# Substitutions in a minibinder against a DUF192 protein

The target is a bacterial DUF192 domain-containing protein: MRWKVTNETRQRPLADRAEKATNFVQRFKGLMGRAELAVGEGLHIQPCNSIHTFFMRIPIDVAFLDAQGRIVKQMLALPPWRATSVYFQARSVLELPAGVLAASGTQEGDRLSFEPASQAPVSPA

The starting 66-residue minibinder: QFYDEEPAANPKEALDIMMTRLRDEIKNGEDTPDVRAVLSALDSMEGMSAEDIKKAVEELIAELPQ

A model of the two together, with the target as the first chain:
Amino acid sequence: MRWKVTNETRQRPLADRAEKATNFVQRFKGLMGRAELAVGEGLHIQPCNSIHTFFMRIPIDVAFLDAQGRIVKQMLALPPWRATSVYFQARSVLELPAGVLAASGTQEGDRLSFEPASQAPVSPA
Amino acid sequence: QFYDEEPAANPKEALDIMMTRLRDEIKNGEDTPDVRAVLSALDSMEGMSAEDIKKAVEELIAELPQ
Repeated sequence: MRWKVTNETRQRPLADRAEKATNFVQRFKGLMGRAELAVGEGLHIQPCNSIHTFFMRIPIDVAFLDAQGRIVKQMLALPPWRATSVYFQARSVLELPAGVLAASGTQEGDRLSFEPASQAPVSPA
Repeated sequence: QFYDEEPAANPKEALDIMMTRLRDEIKNGEDTPDVRAVLSALDSMEGMSAEDIKKAVEELIAELPQ
């Protein structure tokens, strides 16, 4: 299933086809081995309050979220081969292409929402 | 949170950190066959060269289900 992620505080889209990692294997695998992460993509890891970028091939933007979807910590363009502290207020983590958080003006404290991505092709606009 | 980011200099250090975090997950109640299987696979790589660890982890990742 794919997800649309919106910064509700600023009314700015962050992703239109994010994936969710919930079971252990999905959460462990994360984005390791990926050669790219395109604009509109993302990975929401839940539960999660600490990450690493070991064995990753690309940098990413990171948002640690509390249970209400509020950003308690963000990291911009986190490079491969890093590990973060544990953020005990965090309940999940959103990983995005590097640059997305800055381009959207997203800041710590902003509230994000997750909704199922729109499916079918659309009526003419 | 007192520490923000801790770089790992090479695959050997990354392996140690990953194994420590998995052991902590087991200790804190996430003790499942999947966690144990991954931890066991990583543990079998102890003592390998950094280059061989990197290759072995990449193979493990490729074999894990989506």

All structures and binding effects described here are computed, and however plausible, none has been measured.

1. E6Y+V35A+K54H is a better predicted binder than the starting design and becomes the template for further substitutions. In the binder's strand, E6 only grazed target R82, whereas Y6 lies against target A83 and pairs with its backbone. A35 keeps the contact with target F24, and H54 reaches target W81 as well as F55. Strand pairing and aromatic packing may both help, but their effects are not separated.

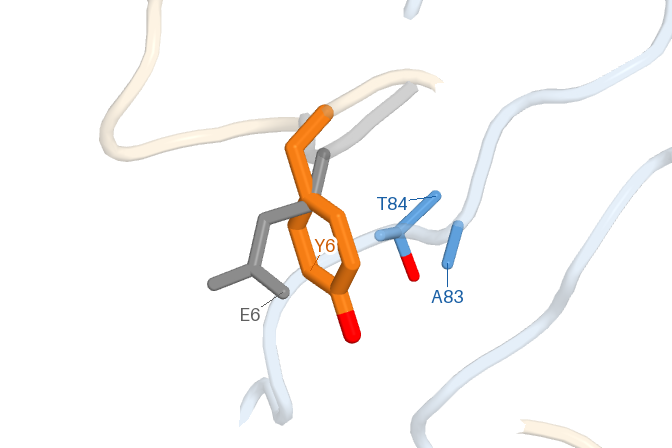
E6Y beside target A83 and T84, with the old side chain gray, the new one orange and the target's residues blue. Dashes in these pictures mark polar contacts in a single prediction; the text follows the consensus of the predictions, so the two can differ.

2. D4E+P7R+A35V gives a poorer predicted binder. Binder D4 had a salt bridge to target K73 and hydrogen bonds to S85 and Y87; E4 merely brushes S85. Binder E5 takes over K73 and S85, while R7 bonds to the backbone of target A83, suggesting that the strand slips out of register. V35 still meets target F24.

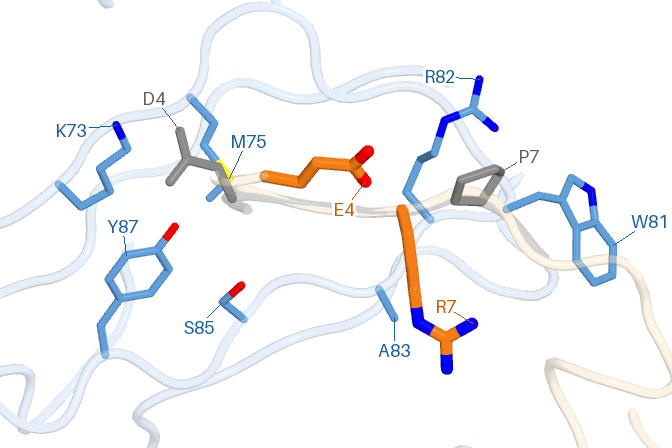
D4E and P7R with target K73, R82, A83, S85 and Y87.

3. With P11I+M18I+L64I, the variant is a poorer predicted binder than the template. I11 and I64 keep their predecessors' partners, but I18, in helix 1, loses target F28, and binder R21 loses its hydrogen bond to target S50. Flexible methionine may fit this aromatic patch better than branched isoleucine.

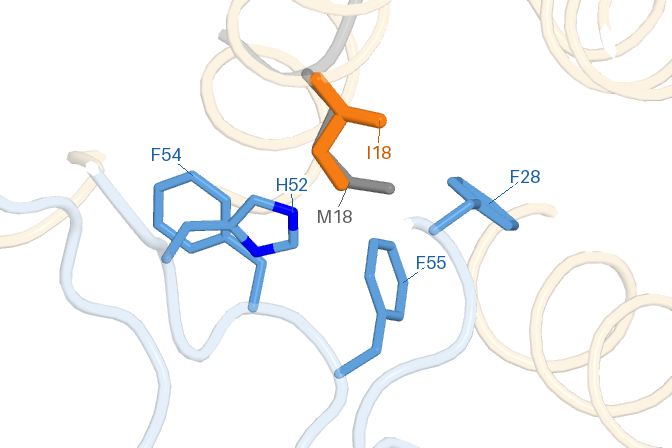
M18I among target F28, H52, F54 and F55.

4. D4E+P7E+Q66N is about as good a predicted binder as the template, which stays. This time E4 holds target K73 and S85, though not Y87. E7 adds a salt bridge to target R82, and N66 a hydrogen bond to target K29. Glutamate at position 4 therefore need not displace the strand.

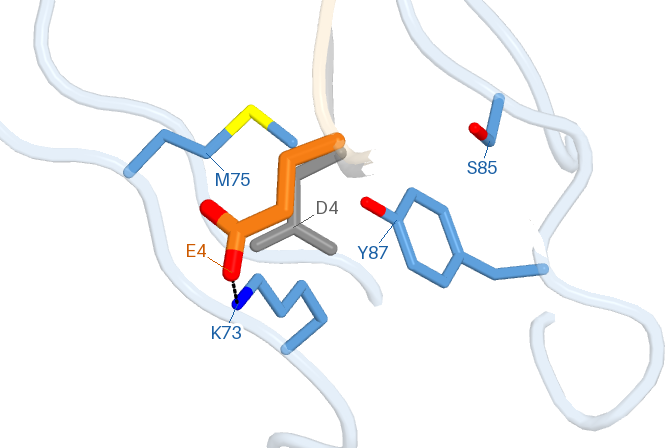
D4E near target K73, M75, S85 and Y87.

5. D34W+A35E+L64Q makes a far poorer predicted binder. The variant cannot be placed reliably on the target, so its contacts are unknown. The replaced residues covered target F24, V25, F28 and K29, and this largely hydrophobic helix face plausibly disfavors a charge at binder position 35 or an amide at 64.

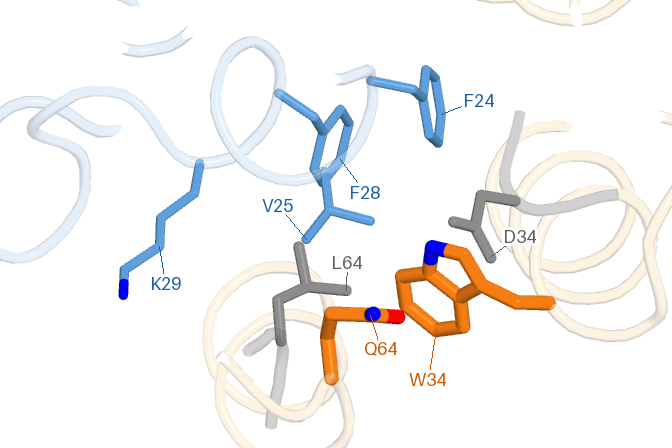
L64Q and D34W with target F24, V25, F28 and K29.

6. The D4N+R21K+H54W variant is a much poorer predicted binder. N4 gives up target K73, S85 and Y87. In helix 1, K21 still bonds to target S50 but misses the I51 and T84 backbones, which arginine's broader guanidinium group bridged. W54 retains target F55 and W81, so the polar losses are the likelier cause.

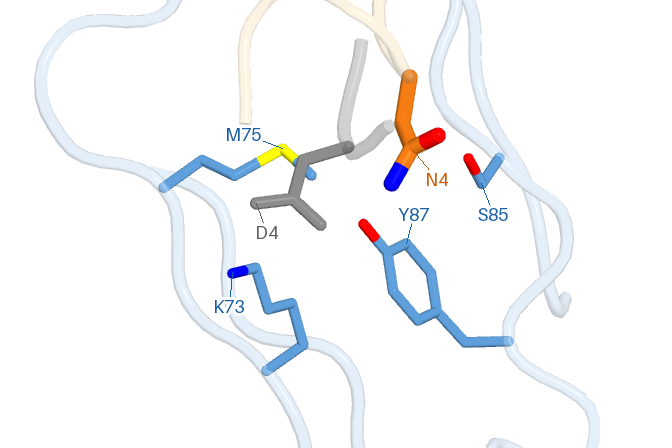
D4N alongside target K73, M75, S85 and Y87.

7. D4F+E30F+P65K yields a far poorer predicted binder. The phenylalanines remove the salt bridges from binder loops to target K73 and R27, with little packing in return. K65 loses proline's contact with target V25, and the backbones of binder I61 and L64 release target K29.

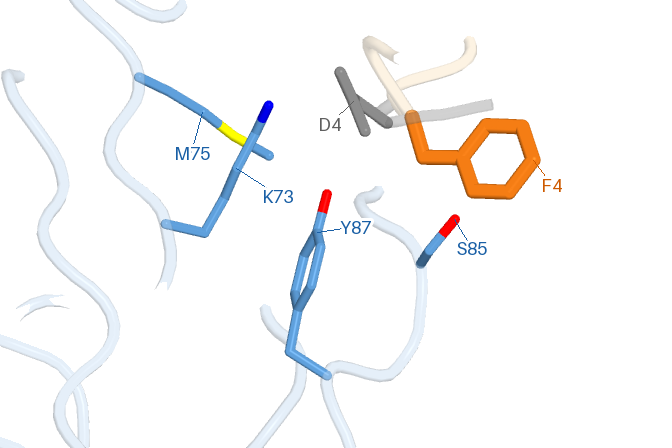
D4F with target K73, M75, S85 and Y87.

8. For D4V+E30M+L42F, the result is a much poorer predicted binder. V4 cannot make aspartate's side-chain bonds, and binder Y6 loses its pairing with target A83. M30 still touches target F24 but has no charge to offer R27, while F42 stays against target F28. Hydrophobic contact seems a poor replacement for these polar links.

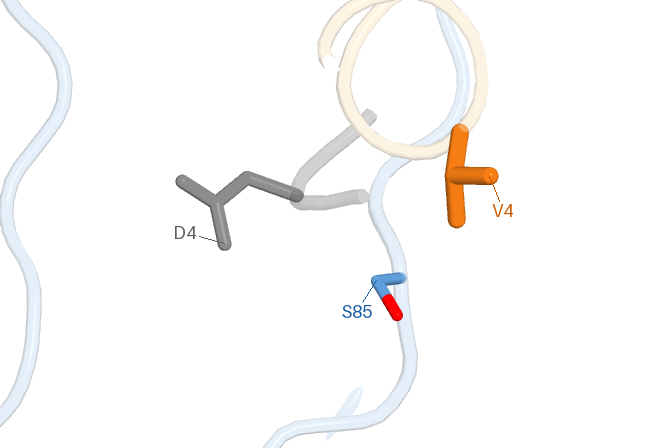
D4V near target S85, with the old binder laid onto the new pose.

9. Y6F+R21E+L22A is a poorer predicted binder. F6 preserves the pairing with target A83, and A22 still reaches target F24. E21, however, loses the bonds to target S50, I51 and T84, probably because a carboxylate cannot donate hydrogen bonds as arginine does.

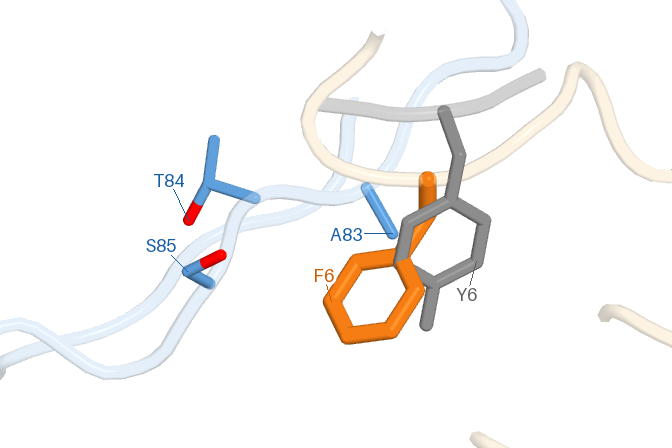
Y6F beside target A83, T84 and S85.

10. E5I+I61V+Q66N produces a better predicted binder, and all three substitutions are carried forward. I5 trades a salt bridge with target R82 for nonpolar contact with M75, L78 and R82, which may suit this partly greasy surface. V61 loses target F28 but keeps K29 and M32. N66 bonds to target K29, as it did without net gain in variant 4.

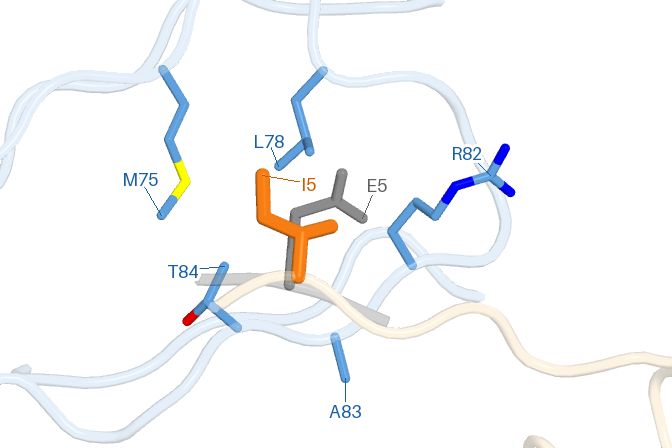
E5I among target M75, L78, R82 and T84.

11. D4G+I17V+V38I+N66I is a poorer predicted binder than the new template. G4 keeps the backbone pairing with target S85 but has no side chain for K73 or Y87, and I66 drops the bond to target K29. V17 and I38 retain their aromatic partners, which points toward the losses at the binder's ends.

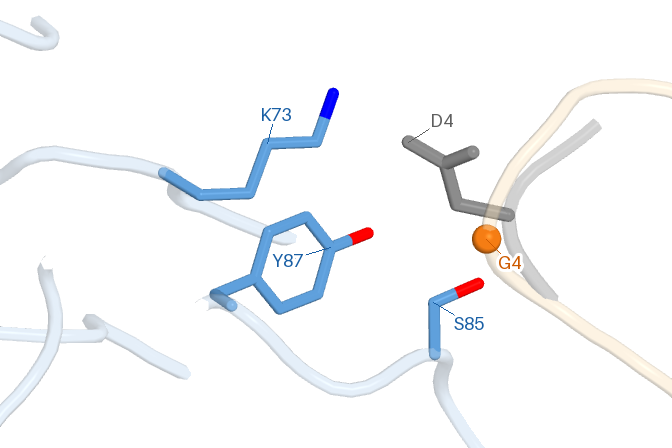
D4G with target K73, S85 and Y87.

12. Combining R21E+E30D+V38M+N66E gives a far poorer predicted binder. E21 again forfeits target S50, I51 and T84. The shorter D30 scarcely reaches target R27, and E66 makes no bond to target K29 despite their opposite charges. M38 still covers target F24 and F28, so the damage appears mainly polar.

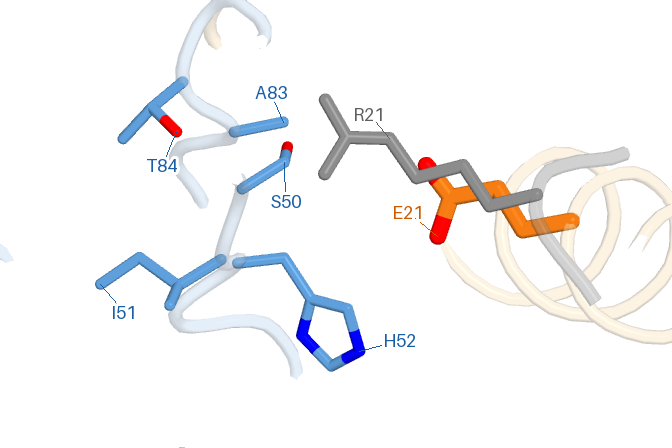
R21E near target S50, I51, H52 and T84.

13. D4E+P7E+V38I+M45F comes out neither a better nor a poorer predicted binder, and the template is kept. E4 bonds to target S85 but loses K73 and Y87, which the new salt bridge from E7 to target R82 may offset. I38 keeps valine's partners, and position 45 makes no lasting target contact before or after.

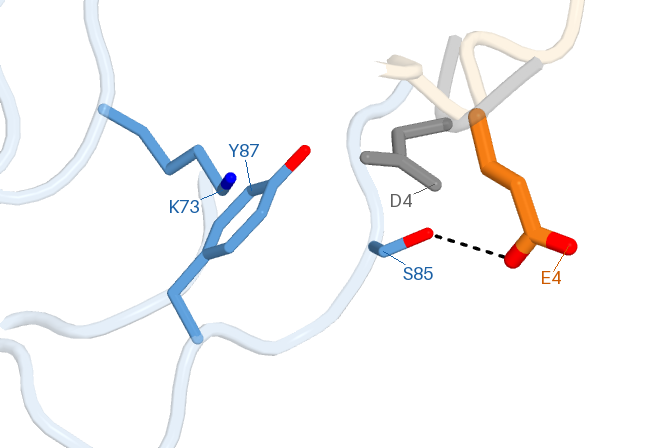
D4E beside target K73, S85 and Y87.

14. With P7Y+R21Q+A35F+L64T, the design becomes a much poorer predicted binder. Q21 lacks arginine's hydrogen bonds, and the smaller T64 loses target F28 while keeping V25 and K29. Either loss could matter. Y7 and F35 add bulk but find no partners beyond target R82 and F24, respectively.

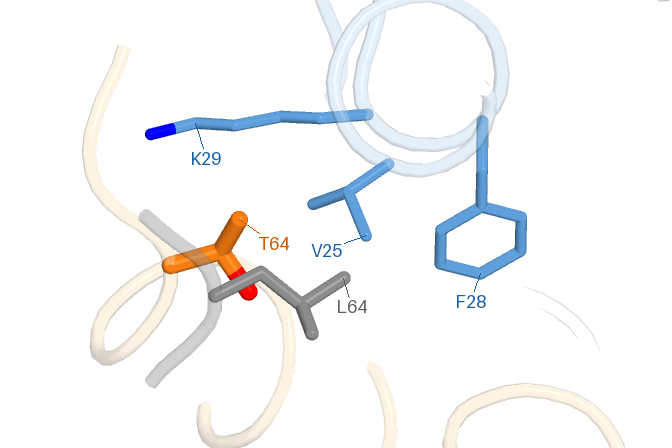
L64T against target V25, F28 and K29.

15. Y3F+P7K+L22I+D43E is a better predicted binder and becomes the template. I22 touches target F28 as well as F24, and binder F2 now settles against target M75 and L78. F3 and E43 have no persistent target contacts. K7 sits close to target R82, a like-charge pairing that hardly explains the gain, so the added hydrophobic packing is the more plausible source.

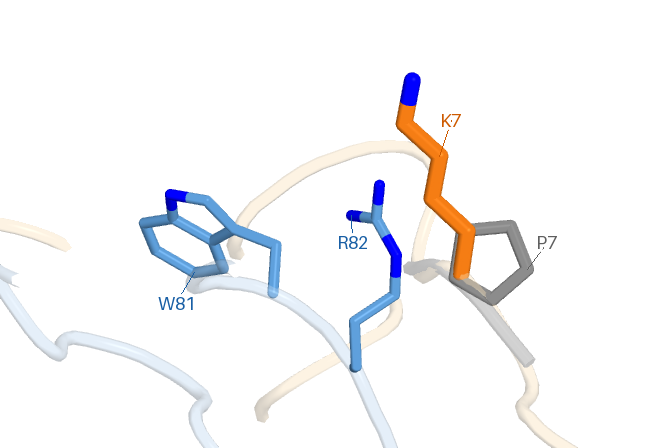
P7K next to target W81 and R82.

16. F2V+Y6I+M18F leaves a poorer predicted binder. V2 no longer covers target M75, L78 and P79. I6 maintains the backbone pairing with target A83, and F18 keeps methionine's partners while adding target M32. Losing the ring at position 2 is the most visible cost, though it is not tested alone.

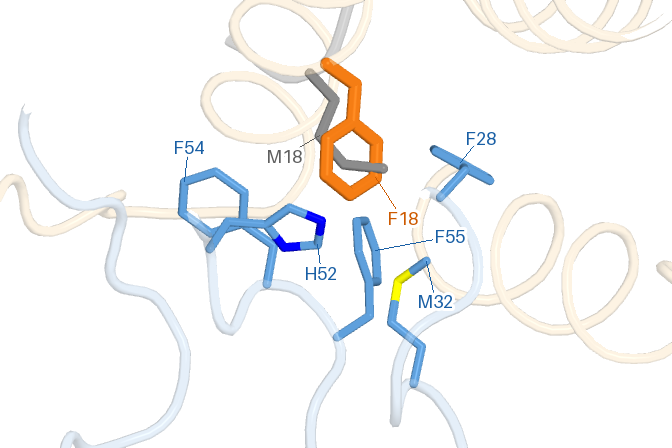
M18F among target F28, M32, H52, F54 and F55.

17. The K7V+A8E+I22L variant is a poorer predicted binder. E8 gains a salt bridge to target R82 but abandons alanine's contact with F54 and its backbone pairing with W81. V7 pairs with target A83, suggesting another strand shift. L22 loses target F28, and binder F2 leaves target M75 and L78.

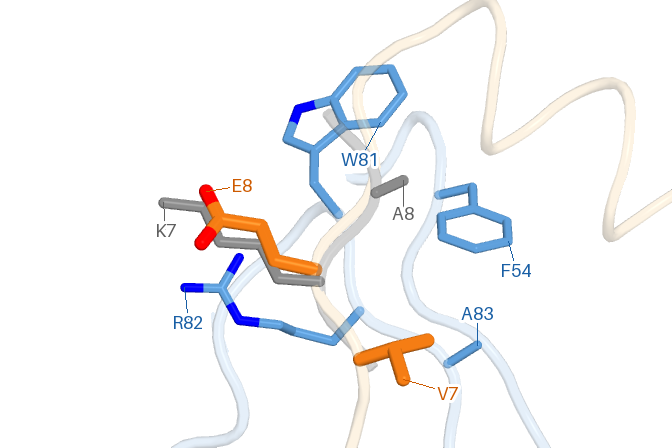
K7V and A8E with target F54, W81, R82 and A83.

18. M18R+D34N+A35R results in a far poorer predicted binder. No trustworthy arrangement of the complex emerges, so only the old contacts offer a clue. Binder M18 lay among target F28, H52, F54 and F55, D34 against V25, and A35 against F24. Burying arginines at the aromatic sites would probably be costly.

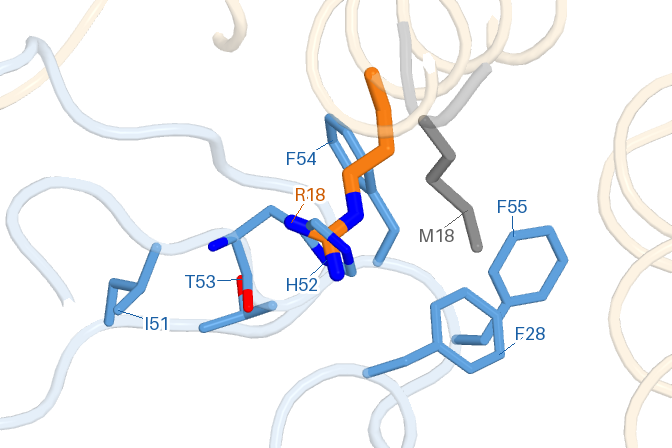
M18R near target F28, H52, F54 and F55, with the variant laid onto the earlier design's pose.

19. L42S+I53S+V61L is a much poorer predicted binder. S42, in helix 2, loses target F28, while L61 still touches target K29 and M32 but lacks the backbone bond to K29. Position 53 only skims target F55 in either form. The serines may also loosen the binder's own helical core.

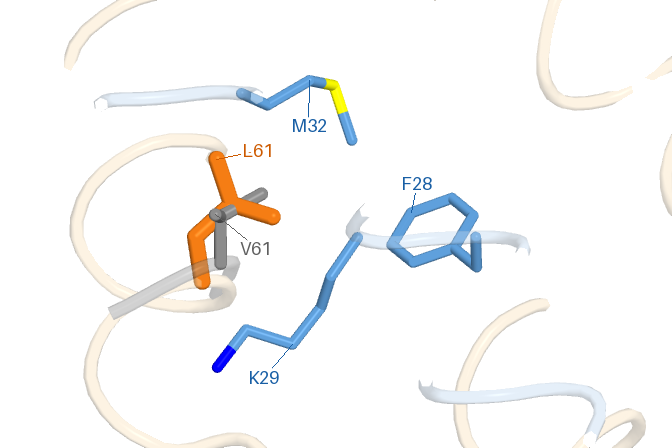
V61L beside target F28, K29 and M32.

The best design is variant 15, a far better predicted binder than the start. It carries Y3F+E5I+E6Y+P7K+L22I+V35A+D43E+K54H+I61V+Q66N.

Its sequence: QFFDIYKAANPKEALDIMMTRIRDEIKNGEDTPDARAVLSALESMEGMSAEDIHKAVEELVAELPN

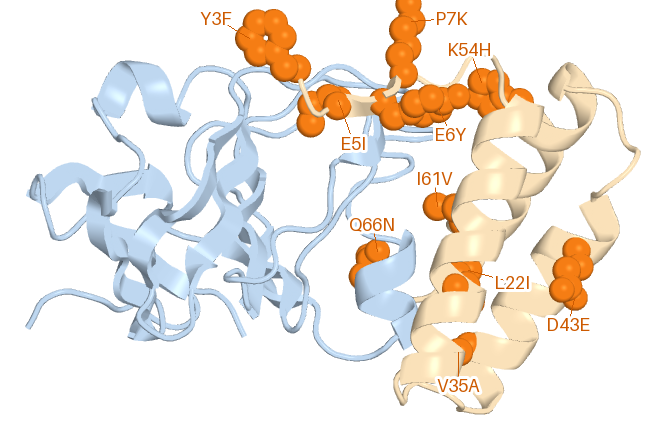
The final complex, with the target pale blue, the binder pale orange and side chains that differ from the start as orange spheres.

The predictions favor broad nonpolar coverage of this target, although grouped substitutions leave each position's preference an inference. Binder I22, A35, V38, L42 and L64 cover the target helix bearing F24, V25 and F28. Binder P11, A14, I17, H54 and V57 meet the patch of target F54, F55 and W81, and a flexible M18 spans both surfaces. Large hydrophobic side chains at binder positions 2 and 5 suit target M75 and L78.

They also favor specific polar anchors: arginine at binder position 21 for target S50, I51 and T84; glutamate at 30 for target R27; aspartate, or in some settings glutamate, at 4 near target S85; and C-terminal hydrogen bonds to target K29. The backbones of binder residues 6 and 8 should stay paired with target A83 and W81, while position 7 tolerates either charge. The things to avoid are charged or small polar residues at the hydrophobic positions, hydrophobic replacements for the anchors, and changes that shift the strand, even when they bring a new salt bridge.